A tryptophan, the only one in the target's sequence, lies on a strand within the site we are looking at, in company with an isoleucine, a tyrosine and several acidic loop residues. The target is a DUF2314 domain-containing protein, and our binder is a nanobody. Every structure and outcome here is a computed prediction, untested by experiment.

Here is the target: MIKFELDDVESYKLEFGDKFYLPEREKRQNLRTGDIVKLIFRFEDDEFAQVERMWVVVSETNNGKFTGILDNEPFTKGCLNAGDEIKFNYKNVLEIYKDDEN

And here is the starting nanobody: QVQLVESGGALVQPGGSLRLSCAASGFSVSDYLMRWYRQAPGKEREWVAYILALNGTISYEDSVKGRFTISRDDARNTVYLQMNSLKPEDTAVYYCAKINLSTIYPGDGSWGQGTQVTVSS

In silico complex, binder last:
């Protein structure tokens, strides 16, 4: 049975330093509903391991605990589907979608 | 070529209703995260409502919940925002956006030119 975990990107910042860019911790800690974030999904079973970077739209916030809706269809089948709820915190946030003007 | 055209904005009295339309071309509205934003004078642009591409999940910003309804007509390739019980604080330019959340390429968005909604007695 394939299981998933979310990577802790704070560990990447610690390991790679200035070569690894993350959005400001304060912004990652204070997400609001409607914010769009990219998380690192690590899918594993006994013989399989795959990493997918996917977008999640924040649907609930509660004191630094976030719930979001997965808005990409995983290439890895049998674990998550688009529309599934994903619980995460600021340590999982790789990227925050920025609204660009035309 | 991708194009988004908002329409339906007007001057309306408090308590009134409007229906905004976002006509899309160059892509299918069912394939992307579609979102309404608004921007009042002197304020930052804020999201209002969205509908997800893949499962059609709909969500609203707290101040419009129960008053606004987003919907999508795939046959007309159009997204709507039905606005009821309008208040002066809803006065803004309303924008429709197509948001492309790619796992391979950087995310991007396309915006229309906006439609002005004014709520005034």
């Amino acid at each position: 049975m394939i299981k998933f975990e979310l990577d802790d990107v704070e560990s990447y910042k610690l390991e790679f330093g200035d070569k690894f860019y993350l959005p400001e911790r304060e912004k990652r800690q204070n997400l609001r509903t409607g914010d769009i974030v990219k998380l690192i999904f690590r899918f594993e079973d006994d013989e399989f391991a795959q990493v997918e970077r996917m977008w999640v739209v924040v649907s609930e916030t509660n004191n630094g605990k976030f719930t979001g809706i997965l808005d990409n269809e995983p290439f890895t089948k049998g674990c998550l589907n688009a529309g599934d709820e994903i619980k995460f915190n600021y340590k999982n946030v790789l990227e925050i979608y920025k609204d660009d003007e035309n | 070529q991708v194009q988004l055209v908002e329409s339906g904005g007007a001057l309306v009295q408090p308590g009134g209703s409007l229906r905004l339309s976002c006509a899309a071309s160059g892509f299918s509205v069912s394939d992307y995260l579609m979102r309404w934003y608004r921007q009042a004078p002197g304020k930052e642009r804020e999201w209002v409502a969205y509908i997800l591409a893949l499962n059609g999940t709909i969500s609203y910003e707290d101040s419009v919940k129960g008053r606004f309804t987003i919907s999508r007509d795939d046959a007309r390739n159009t997204v709507y925002l039905q606005m009821n019980s309008l208040k002066p604080e809803d006065t803004a330019v309303y924008y429709c956006a197509k948001i492309n959340l790619s796992t391979i390429y950087p995310g991007d968005g396309s915006w229309g030119q906006g439609t002005q909604v004014t709520v005034s007695s």

Numbering runs sequentially along each chain, with no antibody scheme. At the start, the binder's CDR3 lies against target Ile36, Trp55, Asn72 and Tyr97, while CDR2 covers a patch around target Ile69. CDR1 and the framework meet target Thr33, Gly34, Ile36 and Asp99. Each variant is built on the running best and compared with it.

Introduced into this binder, p.Leu52Tyr is a predicted setback for binding. In CDR2, Leu52 rests against target Ile69 and Asp71, and with tyrosine there the complex cannot be modelled reliably. The spot probably suits a compact aliphatic side chain better than a long aromatic one, and leucine stays.

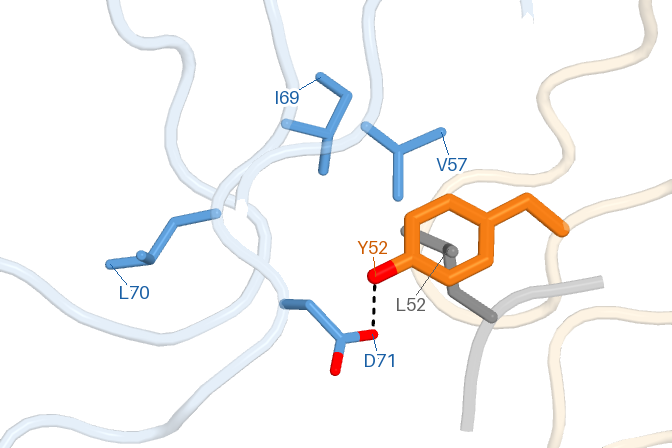
The binder's p.Leu52Tyr substitution, with the old side chain in gray, the new one in orange, and target Val57, Ile69, Leu70 and Asp71 in blue. Throughout, dashed lines are the polar contacts of just the one model drawn; some don't hold up in repeat predictions, and the text doesn't count them.

What the p.Asn55Trp variant does to predicted binding is reduce it. The binder's Asn55, also in CDR2, only grazes target Ala82 and Gly83, and the variant has no dependable pose. Perhaps an indole is too large for this edge of the site.

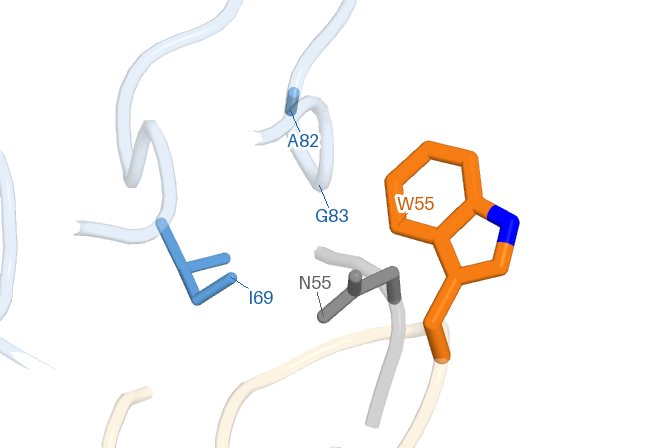
Binder p.Asn55Trp, with target Ile69, Ala82 and Gly83.

The p.Gly109Thr variant is predicted to associate with the target more readily than the running best. In CDR3, Gly109 makes a backbone hydrogen bond to target Tyr97. Threonine keeps it and adds a bond from its hydroxyl, which plausibly outweighs the packing lost between binder Leu52 and target Asp71, and between binder Leu54 and target Glu73. We carry Thr109 forward.

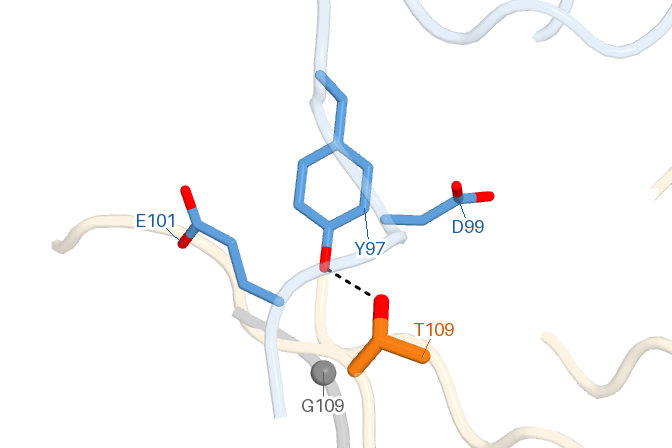
Binder p.Gly109Thr, with target Tyr97, Asp99 and Glu101.

For p.Leu54Asp, the computed binding verdict is neutral. This CDR2 leucine now only brushes target Glu73 and Ala82, and aspartate brushes Ala82 alone. Such light contact may be why a new charge makes so little difference. The running best keeps its leucine.

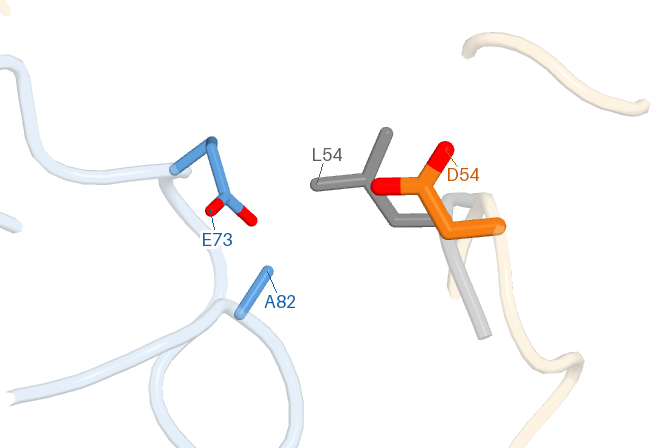
Binder p.Leu54Asp, with target Glu73 and Ala82.

Should p.Asn55Asp be made, recognition of the target is expected to continue essentially unaltered. Where asparagine skims target Ala82 and Gly83, aspartate settles against Gly83. The two side chains are nearly the same size, which may matter more here than charge. This substitution is not carried forward.

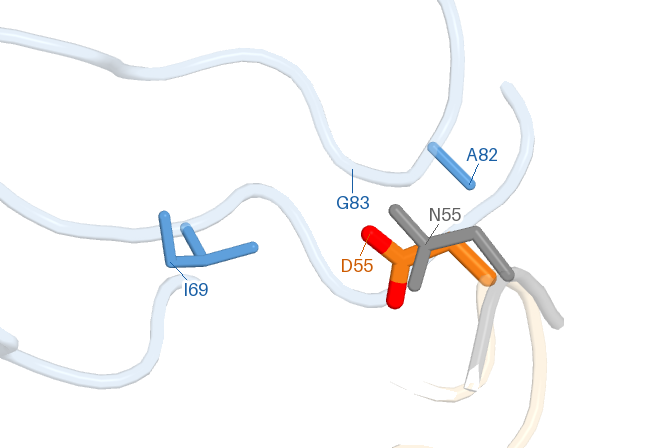
Binder p.Asn55Asp, with target Ile69, Ala82 and Gly83.

Introduced into CDR3, p.Gly107Asn is a setback for modelled binding. Glycine hardly reaches target Tyr97, whereas asparagine lies against both Tyr97 and target Trp55 and hydrogen-bonds to the latter. Elsewhere, though, binder Trp47 loses its bond to the backbone of target Thr33, and binder Asp108 and Thr109 lose their backbone bonds to Tyr97. The local gain apparently fails to cover those costs, so glycine stays.

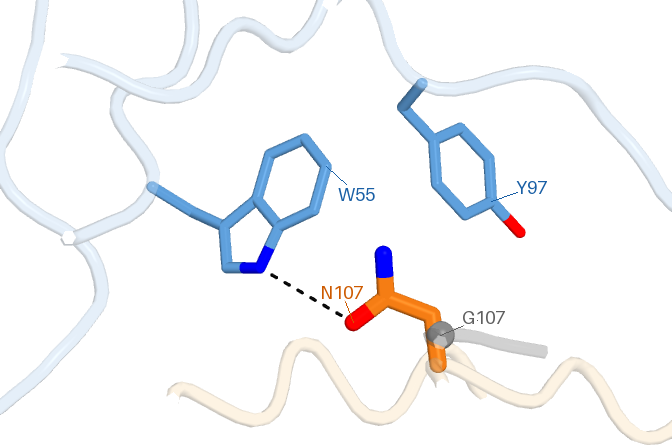
Binder p.Gly107Asn, with target Trp55 and Tyr97.

What p.Thr109Val does to predicted binding is reduce it sharply. Threonine bonds to target Tyr97 through both backbone and side chain, while the valine variant cannot be placed with confidence. Valine has almost the same shape, with a methyl in place of the hydroxyl, so we can reasonably infer that the hydroxyl is what makes threonine useful.

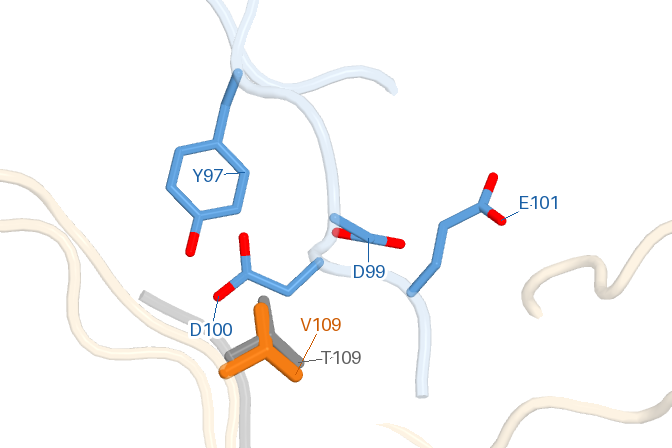
Binder p.Thr109Val, with target Tyr97, Asp99, Asp100 and Glu101.

The p.Thr103Leu variant is expected to associate less readily than the running best. At this CDR3 position, threonine and leucine both lean on target Met54 and Asn72, so the contacts do not explain the decline. Added bulk or lost polarity could be responsible.

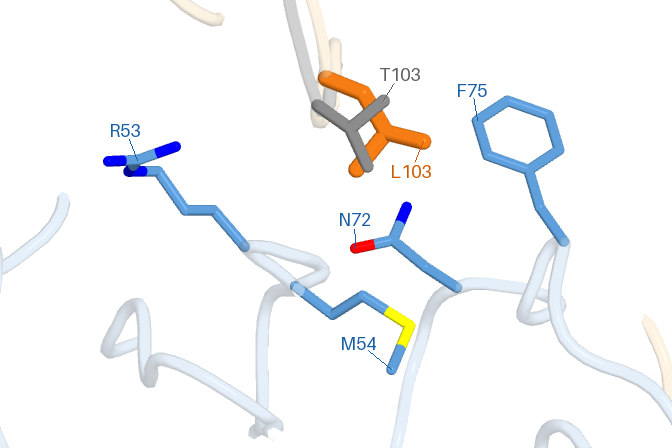
Binder p.Thr103Leu, with target Arg53, Met54, Asn72 and Phe75.

Looking at p.Arg35Trp, we find the predicted binding verdict unfavorable. In the running best, this CDR1 arginine hydrogen-bonds to the backbone of target Gly34, lies along Gly34 and Ile36, and forms a salt bridge with target Asp99. Tryptophan yields no trustworthy pose, probably because a rigid, neutral ring cannot replace arginine's reach and charge.

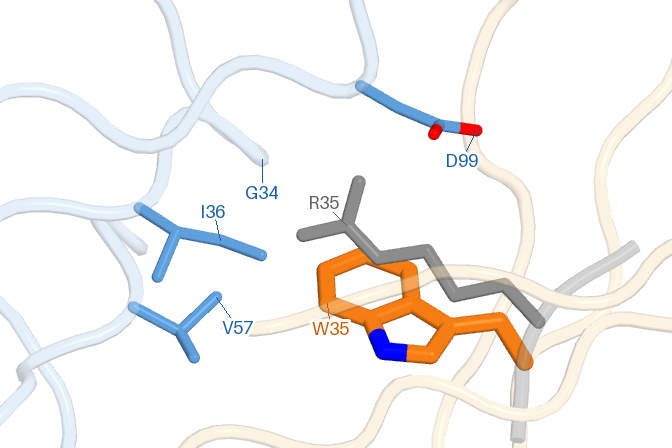
Binder p.Arg35Trp, with target Gly34, Ile36, Val57 and Asp99.

Should p.Leu33Ile be made, recognition is predicted to deteriorate. Leu33, in CDR1, lightly touches target Ile36, Val57 and Asp71. Isoleucine sits more firmly against Asp71, and binder Leu54 gains contact with that residue too. The contacts offer no clear explanation, although crowding a carboxylate with nonpolar groups may carry a cost.

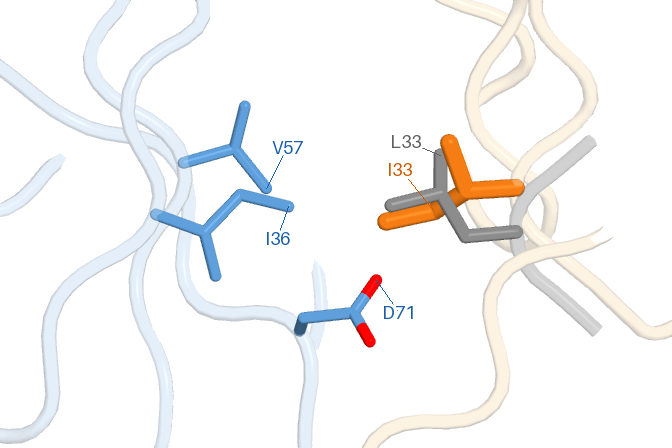
Binder p.Leu33Ile, with target Ile36, Val57 and Asp71.

Introduced into the running best, p.Arg35Tyr is a large setback for predicted binding. Arginine's hold on target Gly34, Ile36 and Asp99 gives way to a complex too uncertain to interpret. With tryptophan and tyrosine both falling short, it seems that a flexible, positive hydrogen-bond donor better suits this combination of backbone carbonyl and acid.

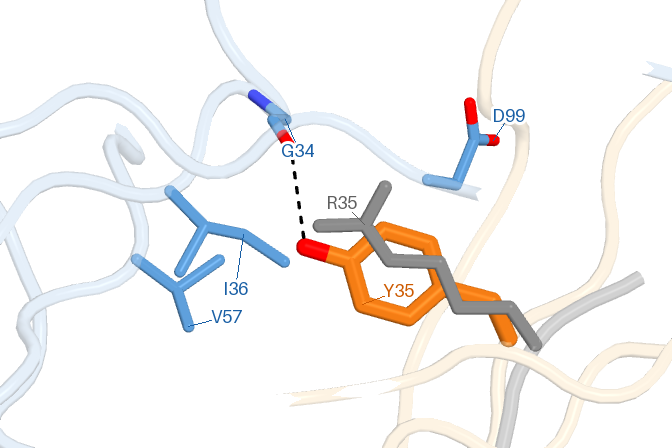
Binder p.Arg35Tyr, with target Gly34, Ile36, Val57 and Asp99.

What p.Thr103Ser does to computed binding is essentially nothing. Threonine's packing against target Met54 and Asn72 loosens into glancing contact with those residues and with target Arg53, Trp55 and Phe75. Set beside the leucine result, this suggests that being small and polar counts for more here than close packing. Threonine remains.

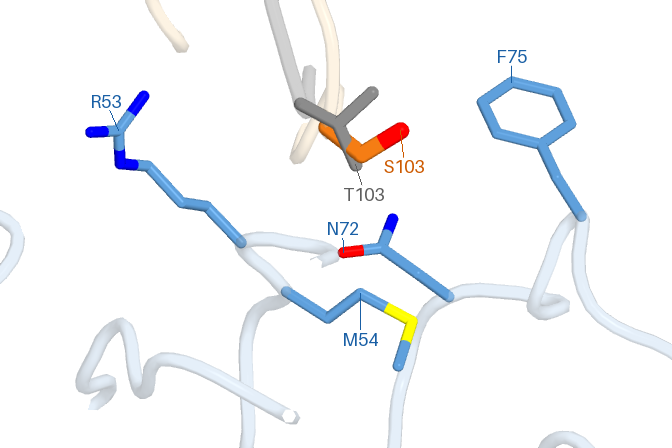
Binder p.Thr103Ser, with target Arg53, Met54, Asn72 and Phe75.

With p.Gly107Pro, the binder is predicted to associate more readily than the running best. Glycine's faint touch on target Tyr97 becomes packing against both Trp55 and Tyr97 of the target, although Tyr97 loses its contact with binder Ile99 and its backbone bond with binder Asp108. Proline often sits well against aromatic rings and may also steady the loop. We carry Pro107 forward with Thr109.

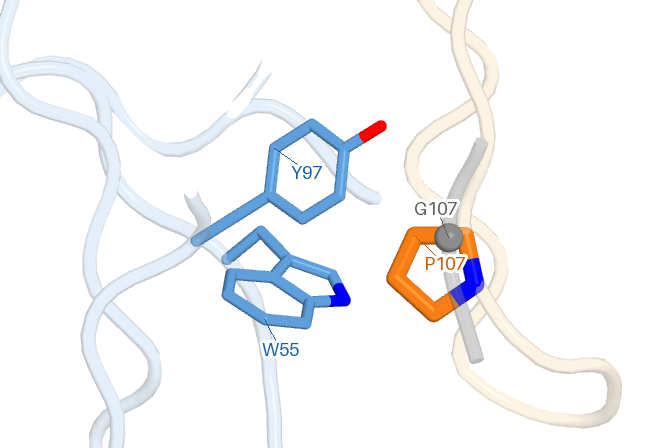
Binder p.Gly107Pro, with target Trp55 and Tyr97.

For p.Leu101Phe + p.Thr109Lys, the predicted binding verdict is strongly unfavorable. Leu101, in CDR3, nestles against target Ile36, Trp55 and Asp71 and makes a backbone bond to target Asn72, while Thr109 bonds to target Tyr97. The variant has no reliable pose. Phenylalanine may be too bulky, and lysine lacks threonine's hydroxyl, but we cannot divide the blame. Neither is kept.

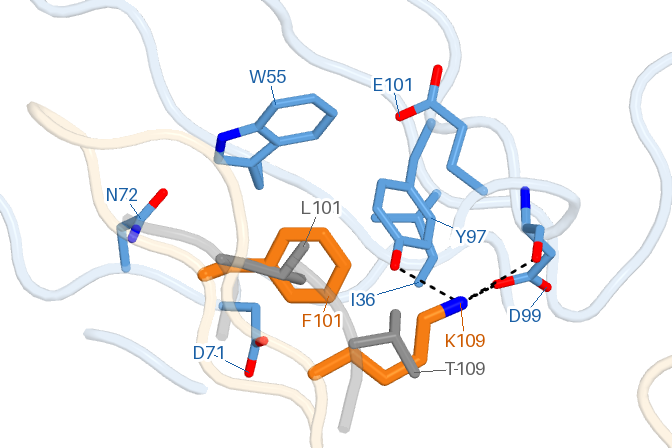
Binder p.Leu101Phe + p.Thr109Lys, with target Ile36, Trp55, Asp71, Asn72, Tyr97, Asp99 and Glu101.

Should p.Asn55Ser + p.Pro107Tyr be made, recognition is expected to improve greatly. Binder Asn55 by now rests on target Gly83, and serine only skims that residue and target Ile69. Tyrosine preserves proline's packing against target Trp55 and Tyr97 and adds a hydrogen bond to the backbone of target Lys98.

The surroundings shift as well. Binder Leu52 gains contact with target Asp71, and binder Leu54 with target Asn72. Binder Ile99 exchanges target Ile36 for Tyr97, and binder Thr109 loses its backbone bond to Tyr97. A ring that both packs against aromatics and reaches the backbone is an attractive explanation, but neither substitution is tested alone, so the credit belongs to the pair. Both go forward.

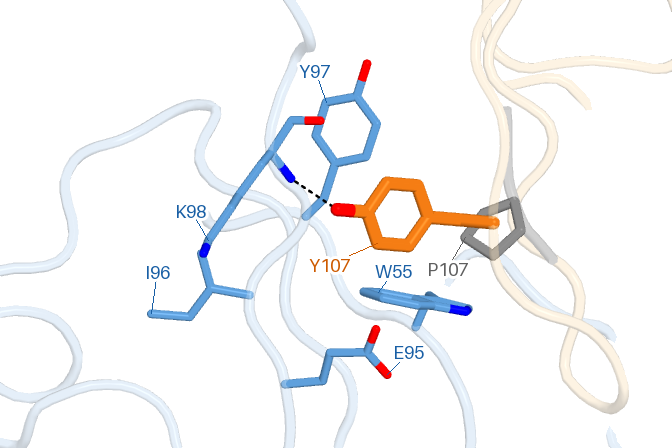
Binder p.Pro107Tyr, with target Trp55, Glu95, Ile96, Tyr97 and Lys98.

Introduced into this binder, p.Leu101Ile is a predicted setback for binding. Like leucine, isoleucine meets target Ile36, Trp55 and Asp71 and keeps the backbone bond to target Asn72, and binder Ile99 even regains target Ile36. These contacts do not account for the loss, though branching next to the backbone may fit the loop less well. Leucine stays.

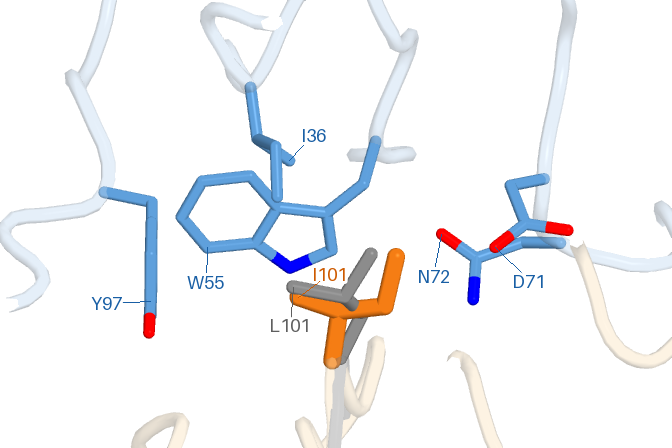
Binder p.Leu101Ile, with target Ile36, Trp55, Asp71, Asn72 and Tyr97.

The best design of the series, then, is p.Asn55Ser + p.Gly107Tyr + p.Gly109Thr relative to the start. Its predicted binding is far better than that of the starting nanobody, and its interface is modelled with confidence.

Here is its sequence: QVQLVESGGALVQPGGSLRLSCAASGFSVSDYLMRWYRQAPGKEREWVAYILALSGTISYEDSVKGRFTISRDDARNTVYLQMNSLKPEDTAVYYCAKINLSTIYPYDTSWGQGTQVTVSS

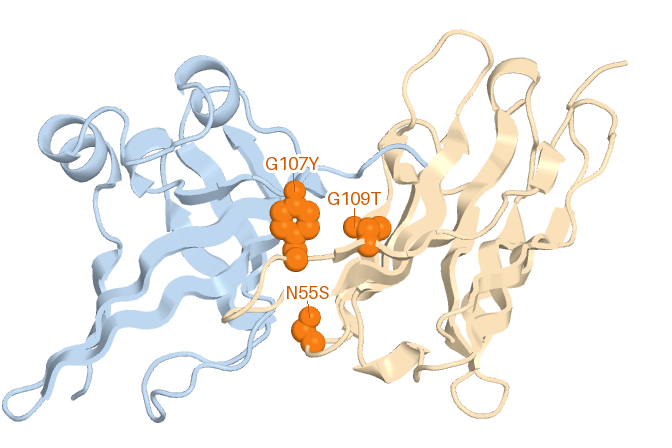
The whole final complex, with the target in pale blue, the binder in pale orange, and the side chains that differ from the start as orange spheres.

So what does this target want from a binder? The predictions favor a CDR3 fitted around the target's Trp55 and Tyr97. That means leucine at binder position 101, a small polar residue at 103, and threonine at 109, offering its hydroxyl to Tyr97. At 107 they favor a ring that lies against both aromatics: proline or, best of those tried when paired with serine at binder position 55, tyrosine.

Around that core, they favor arginine at binder position 35, facing the backbone of target Gly34, and leucines at 33 and 52. Binder Tyr37, Trp47, Tyr50, Ile99, Ser102 and Trp111 also carry the interface, though no variant tests them, while binder positions 54 and 55 each tolerate aspartate. The predictions argue against large aromatics at binder positions 35, 52 and 55, isoleucine at 33 or 101, leucine at 103, asparagine at 107, and giving up the hydroxyl at 109.